# Minibinder edits against a Rhodospirillales DUF4376 domain-containing protein

The starting design is a 69-residue minibinder that lays its first helix across a helix of the target, a DUF4376 domain-containing protein from Rhodospirillales.

Target sequence: MPAALAPFEVAGADIEPVPAGGLTPPPALQAYRLALRAEVDVIRDSHIAAGVPVDLGGGLVFTVDTRNDTDFRNILGLTTFALLAITAQAENVLIPFRAADDLTRLLTPEQVIGLSQAVTMRVAALYAVAWEGKAAIDAADTHTALDLLDLDAGWPT

Starting binder: MSERFIEAIAKMLMEKLKSSDYSSDNQDEAKSLIDEVFSGSDDSFSEEEIKELKEELFKRMLKILENSR

Computed backbone of the complex, before any changes:
Amino acid sequence: MPAALAPFEVAGADIEPVPAGGLTPPPALQAYRLALRAEVDVIRDSHIAAGVPVDLGGGLVFTVDTRNDTDFRNILGLTTFALLAITAQAENVLIPFRAADDLTRLLTPEQVIGLSQAVTMRVAALYAVAWEGKAAIDAADTHTALDLLDLDAGWPT
Amino acid sequence: MSERFIEAIAKMLMEKLKSSDYSSDNQDEAKSLIDEVFSGSDDSFSEEEIKELKEELFKRMLKILENSR
């Protein structure tokens, strides 16, 4: 259980959720679940780092670098500038953007916002697949069931 | 018991060793973490199977450590 039922520290500093059904799983089974959940995070993060393909119309088809915090800060900064340009009625200014192929494209503010939306939607979809994988791990009650899970399934291309 | 189990657990325990600032000579900490994995009753494994799994897990952790040097 999340700490939402208690005012947080009442039961102690390191509150563990109570498993459904009231039984404590064997330590080795729980360790296996935790290890596979960590593997799902690694896979999710590798898909994020691979970049986001976008099609902004007008022949603007390229991959956006999403490798690290610097790439995401650049996207945020460009999105902020694009919103300010639209507010200032400068919607036709051209904003240079360097894609994953190291070629610079000139984007309108609306196209920058479309790029940001595509990145946000892709990352959200990757987190949703990770959540589904973790739910499947938590639902698997035996080592054999965990062995059979395909952690590579369901990831968007 | 699959190699997937051994590999997954070994990787996780090596990450715990890294975050505890262990030295490369502290094999006792690795054995303690392995013992913790099997510390309760577990009908999935016989005592002989647990012994074999602990040995395989320790070997895999040492291999990961050697590859990281």

Along helix 1, binder F5, A8, I9 and M12 cover target A31, Y32, L34 and A35. Binder S2 hydrogen-bonds to target D147, and binder R4 to the backbone of target L146, D147 and L149. From helix 2, binder V37 and F38 meet target A28, while in the following loop binder D42 rests against target P26 and binder F45 against target H143.

All structures and binding effects here are computed, not measured, and may be mistaken. Each variant is made from the best design so far, the incumbent, and compared with it. Edits always name binder residues.

## The loop after helix 2

Here's the takeaway for S44E: predicted binding improves. Serine only grazes target H143, whereas glutamate lies against target P26 and A28 and hydrogen-bonds to the backbone of A28 and L29. Backbone NH groups at the start of a helix are natural partners for a carboxylate, which may explain the gain even though binder V37 and D42 give up contacts. This variant becomes the incumbent.

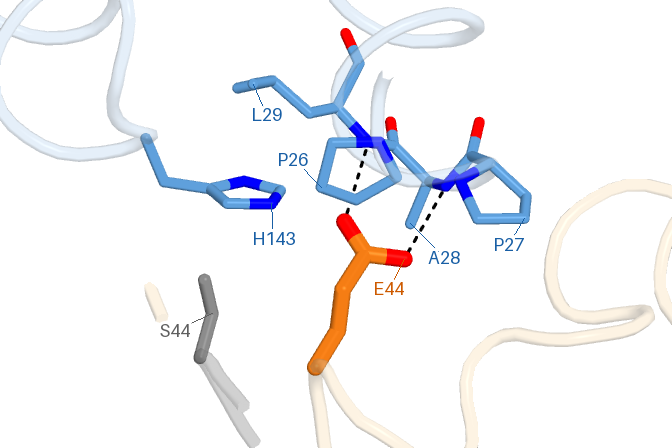
S44E near target P26, A28, L29 and H143, with the old side chain gray, the new one orange and target residues blue. The close-ups each come from a single predicted structure, whose polar contacts are dashed; the text counts only contacts that most of the models share.

## The start of helix 1 and its partners

As a result of S2H/F5L, predicted affinity decreases sharply. Histidine loses serine's hydrogen bond to target D147. Leucine still meets target Y32 and H143, but the binder shifts, and its M12 leaves target L34 and A35 for P26. Either edit could have unseated the helix, and neither is kept.

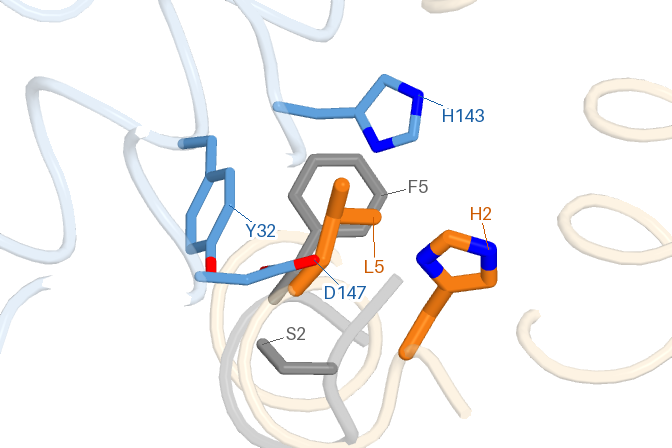
S2H/F5L beside target Y32, H143 and D147, with the old binder laid onto the new pose.

Annotation for R4K/F38N/F45I: predicted to be strongly affinity-reducing. The variant has no reliable placement on the target, so its contacts cannot be read. It alters the backbone-binding arginine along with the phenylalanines that cover target A28 and H143, and their effects cannot be separated here.

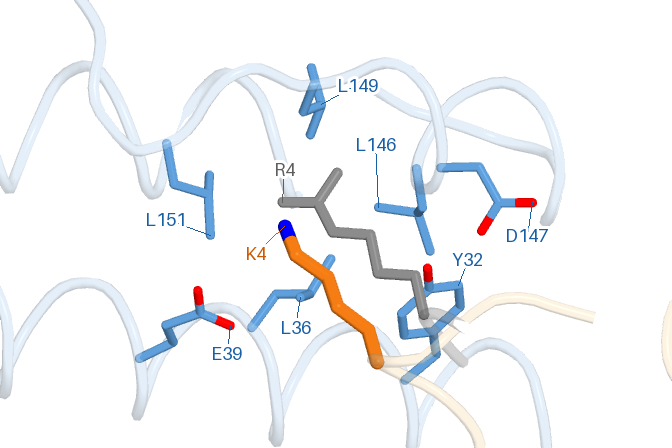
R4K near target L146, D147 and L149, with the variant laid onto the incumbent's pose.

For R4N/E44K, the takeaway is that modelled binding deteriorates severely. Again the binder's position is uncertain. Asparagine is probably too short to reach the target backbone as arginine does, and lysine cannot accept the hydrogen bonds that glutamate takes from target A28 and L29. Either loss might be enough.

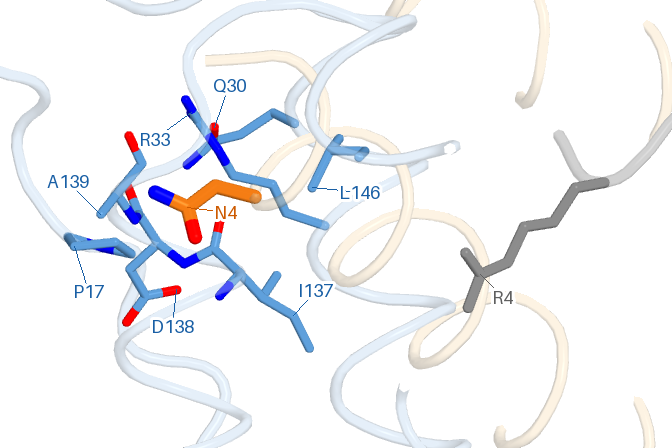
R4N with the variant laid onto the incumbent's pose, showing target residues including R33, I137, D138 and L146.

With R4A/F5W, expected affinity falls steeply. No dependable bound arrangement emerges. Alanine has no side-chain donor for the backbone of target L146, D147 and L149, and tryptophan may crowd the space that phenylalanine occupies between target Y32 and H143. The incumbent still carries only S44E.

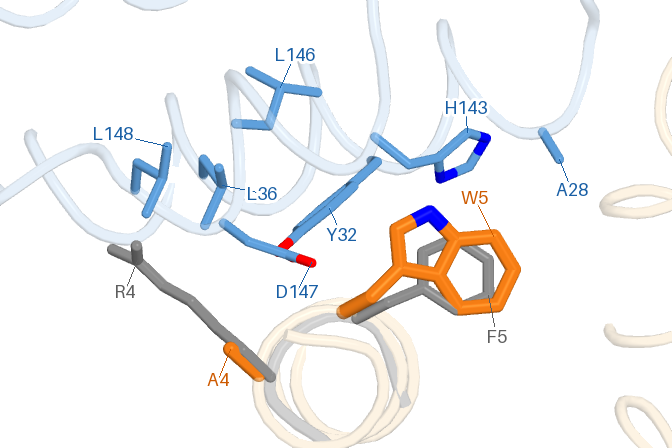
R4A/F5W near target Y32, H143, L146 and D147, with the variant laid onto the incumbent's pose.

## The middle of helix 1 and the loop

Annotation for M12W: affinity-neutral in the prediction. Tryptophan covers the same target residues as methionine, A31, L34 and A35. This shallow nonpolar patch appears to have room for a large ring without rewarding it in this setting, so the edit is not adopted.

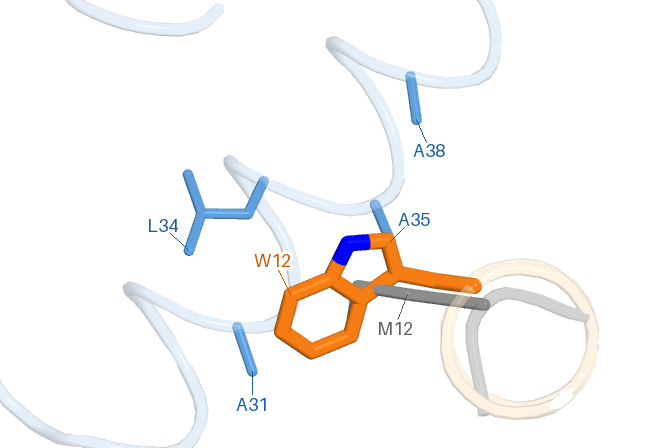
M12W against target A31, L34, A35 and A38.

Here's the takeaway for A8G/M12P: predicted binding deteriorates drastically. The model cannot settle on a complex. Glycine removes the methyl group that touches target Y32, and proline replaces the long side chain over target A31, L34 and A35. Both residues also tend to destabilize helices, so helix 1 itself may suffer.

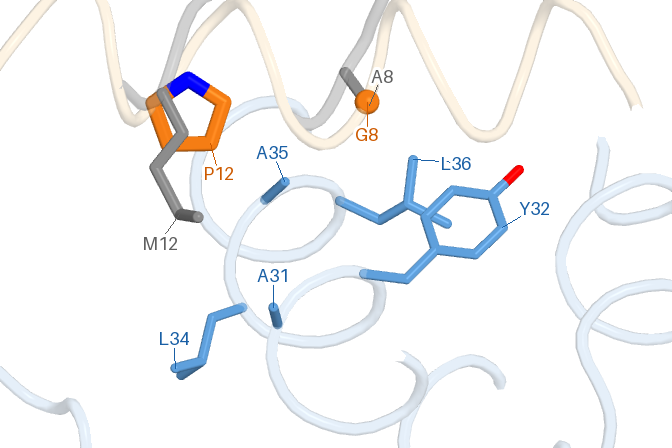
A8G/M12P near target A31, Y32, L34 and A35, with the variant laid onto the incumbent's pose.

As a result of F5M/G40L/S41P, computed affinity decreases greatly. Methionine keeps contact with target Y32 and H143, leucine gains a hold on target P27, and proline skims target P26. Meanwhile binder E44 swings from target P26 and A28 toward T142 and H143. The rearranged loop and the missing aromatic ring are both plausible causes.

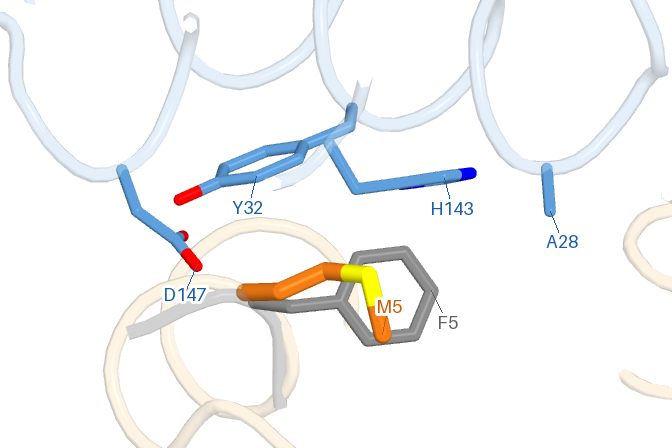
F5M among target A28, Y32, H143 and D147.

F45M is annotated as affinity-reducing in the prediction. Phenylalanine sits firmly against target A28 and H143, but methionine only brushes them. Binder E44 lets go of target P26 and A28, while binder V37 and D42 recover their original contacts. The ring may help position the loop in this incumbent, which stays as it is.

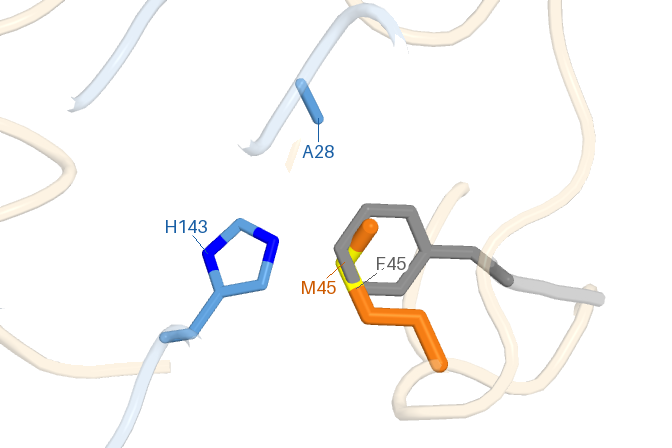
F45M beside target A28 and H143.

The takeaway for I9V/M12W is that modelled binding improves. Valine touches target A31 more lightly than isoleucine, tryptophan retains the A31, L34 and A35 patch, and binder V37 regains its backbone hydrogen bond and contact with target A28. Since M12W alone is neutral, the gain comes from valine or from the pairing, perhaps because a smaller residue lets the surfaces settle together. Both edits join S44E in the new incumbent.

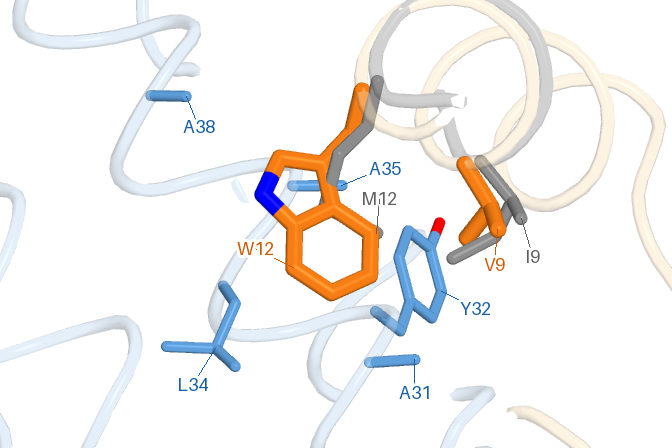
I9V/M12W facing target A31, Y32, L34, A35 and A38.

With L17I, predicted affinity holds. Neither side chain makes lasting contact with the target from this position in helix 1, so an unchanged result is reasonable for a swap between similar nonpolar residues. Leucine stays.

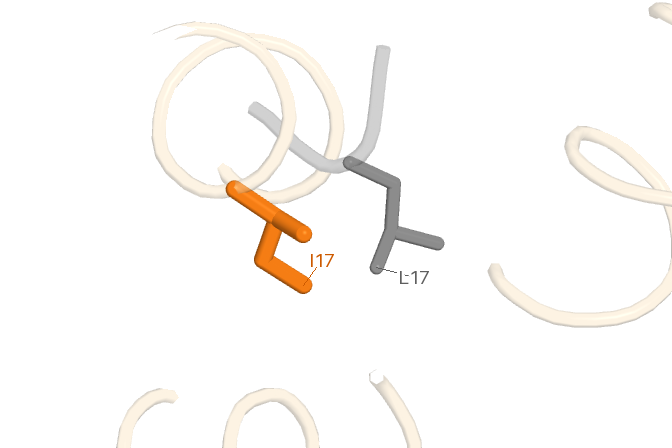
L17I, with no target residue close enough to be drawn.

## Around target H143 and D147

Annotation for R4H: strongly affinity-reducing, as computed. Arginine lies along target D147 and hydrogen-bonds to the backbone of L146, D147 and L149. Histidine only skims target Y32 and D147 and makes none of those bonds. This edit stands alone, so it shows the position's importance directly. The carbonyls at the end of this target helix probably need a long, positively charged donor.

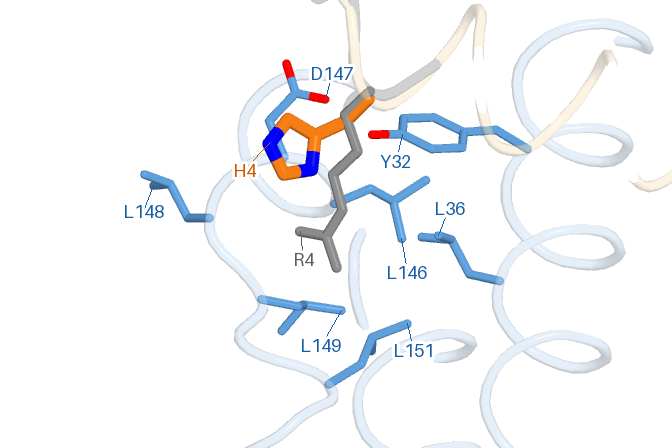
R4H near target Y32, L146, D147 and L149.

Here's the takeaway for R4F/F38L/F45Y: expected binding deteriorates badly. Leucine maintains contact with target A28, and tyrosine forms a hydrogen bond to target H143. Phenylalanine at position 4 leans on target D147 but cannot bond to the backbone. That loss echoes R4H and is the likeliest cause, although the other edits may contribute.

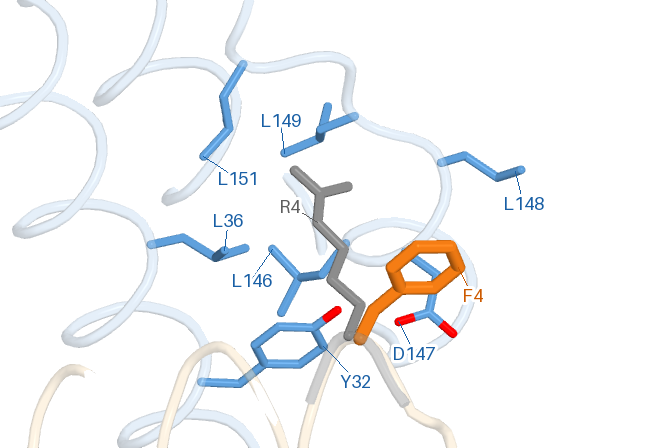
R4F near target Y32, L146, D147 and L149.

After F45T, modelled affinity holds about level. Threonine gives up phenylalanine's contact with target H143. Binder F38 also loses target A28, and binder E44 loses target P26 and its bond to A28. The contacts do not explain why this costs so little when F45M, made on an earlier incumbent, scores as a setback. Phenylalanine is retained.

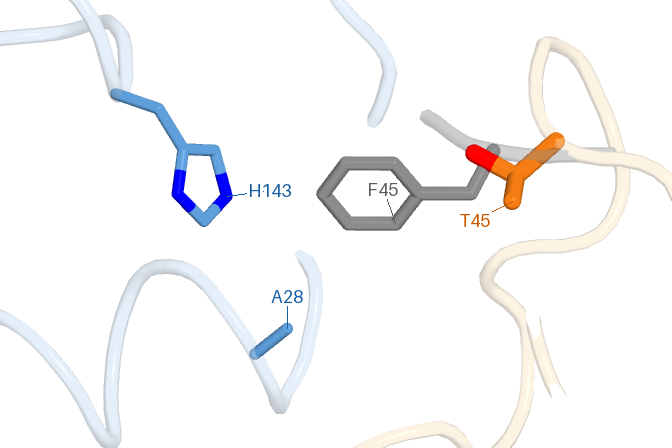
F45T beside target A28 and H143.

Annotation for F5M/A8I/G40E: a large predicted loss of affinity. Methionine drops phenylalanine's contact with target A28, position 8 moves from target Y32 to A35 and L36, and glutamate meets target P27. The binder shifts, gaining a salt bridge from its K11 to target E39 while its E44 leaves target P26 and A28. The bulkier isoleucine may displace the helix, but no edit is isolated, and none is kept.

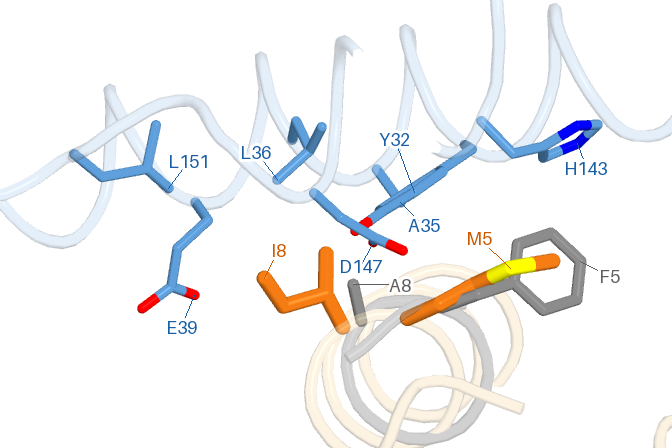
F5M/A8I among target Y32, A35, L36, E39 and H143.

## The two ends of helix 1

For E15M/S19E/Y22K, the takeaway is that predicted binding improves. Glutamate at position 15 has no stable partner on the target, whereas methionine reaches target A38, extending the nonpolar contact along the helix. Positions 19 and 22 stay clear of the target before and after. Methionine is the most visible explanation, but it is not tested alone. All three edits pass into the incumbent.

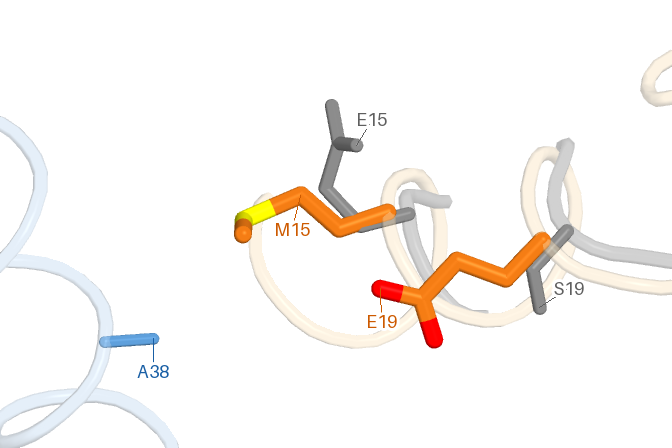
E15M/S19E, shown with target A38.

As a result of V9Y/S41M, computed affinity drops heavily. The variant finds no convincing fit. Valine sits in light contact with target A31, Y32 and A35, where a tyrosine ring may be too large. Methionine replaces a loop serine at the edge of target P27 and A28 and could also be responsible.

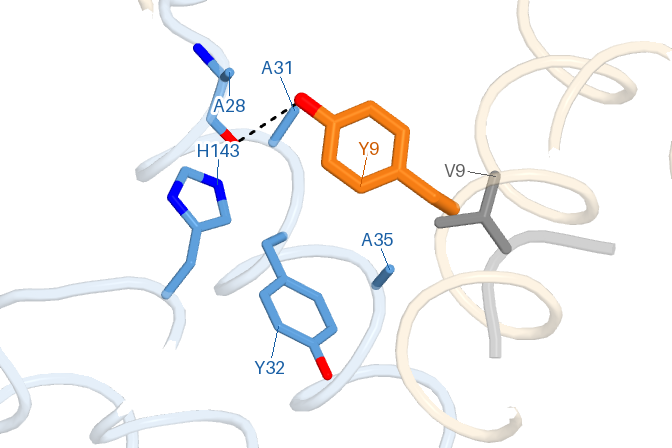
V9Y near target A31, Y32 and A35, with the variant laid onto the incumbent's pose.

Annotation for R4K: predicted to be affinity-neutral. Lysine preserves the hydrogen bonds to the backbone of target L146, D147 and L149 and adds contact with target Y32 and L36. This supports the case for a long, positive donor. It also suggests that F38N or F45I drives the loss in R4K/F38N/F45I, although that variant has a different parent. Arginine stays.

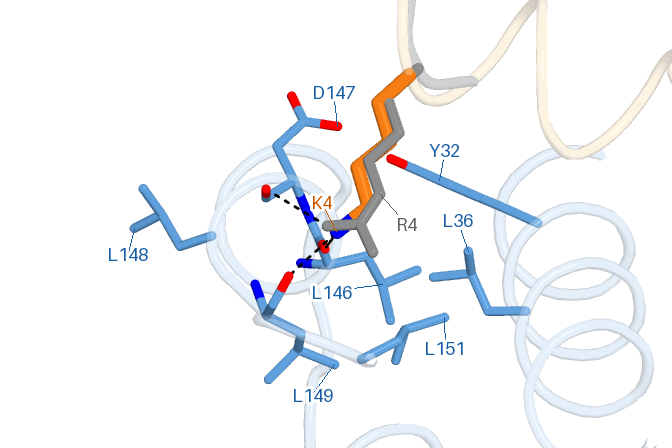
R4K near target Y32, L36, L146, D147 and L149.

## The whole interface

The best design overall carries I9V/M12W/E15M/S19E/Y22K/S44E. It is predicted to bind far better than the starting design, and its interface is modelled with confidence.

Final binder: MSERFIEAVAKWLMMKLKESDKSSDNQDEAKSLIDEVFSGSDDEFSEEEIKELKEELFKRMLKILENSR

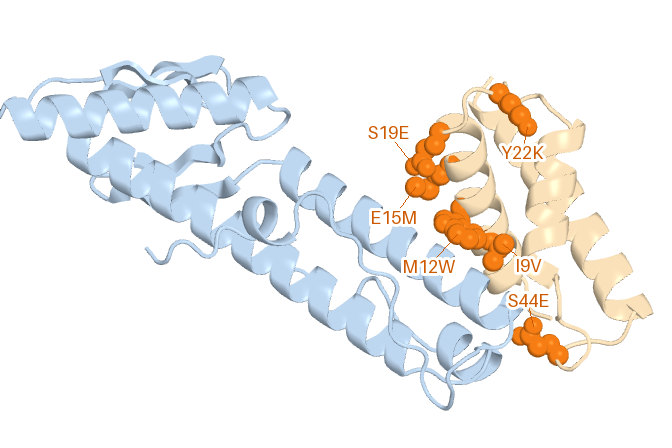
The final complex, with the target pale blue, the binder pale orange and the side chains that differ from the start as orange spheres.

The predictions favor a binder that engages exposed target backbone on both sides of a nonpolar patch. Binder position 4 needs arginine or lysine to reach target L146, D147 and L149, and every variant with another residue there fares far worse. At position 44, glutamate is favored over serine and bonds to the backbone of target A28 and L29.

Between these polar contacts, the predictions favor F5 against target Y32 and H143, with small residues at binder positions 8 and 9. The evidence for those three positions comes only from combined edits. Position 12 accepts methionine or tryptophan over target A31, L34 and A35, and methionine at position 15 appears useful against target A38. Binder V37 and F38 cover target A28, and binder S2 bonds to target D147. Position 45 is less clear, since methionine is unfavorable in one design and threonine tolerated in another.

The changes to avoid are short or uncharged side chains at position 4 and, more tentatively, helix-breaking residues in helix 1, added bulk at positions 8 and 9, and a positive charge at position 44. New contacts at the rim, such as those with target P27 or E39, do not rescue predicted binding in the variants that also disturb the central fit.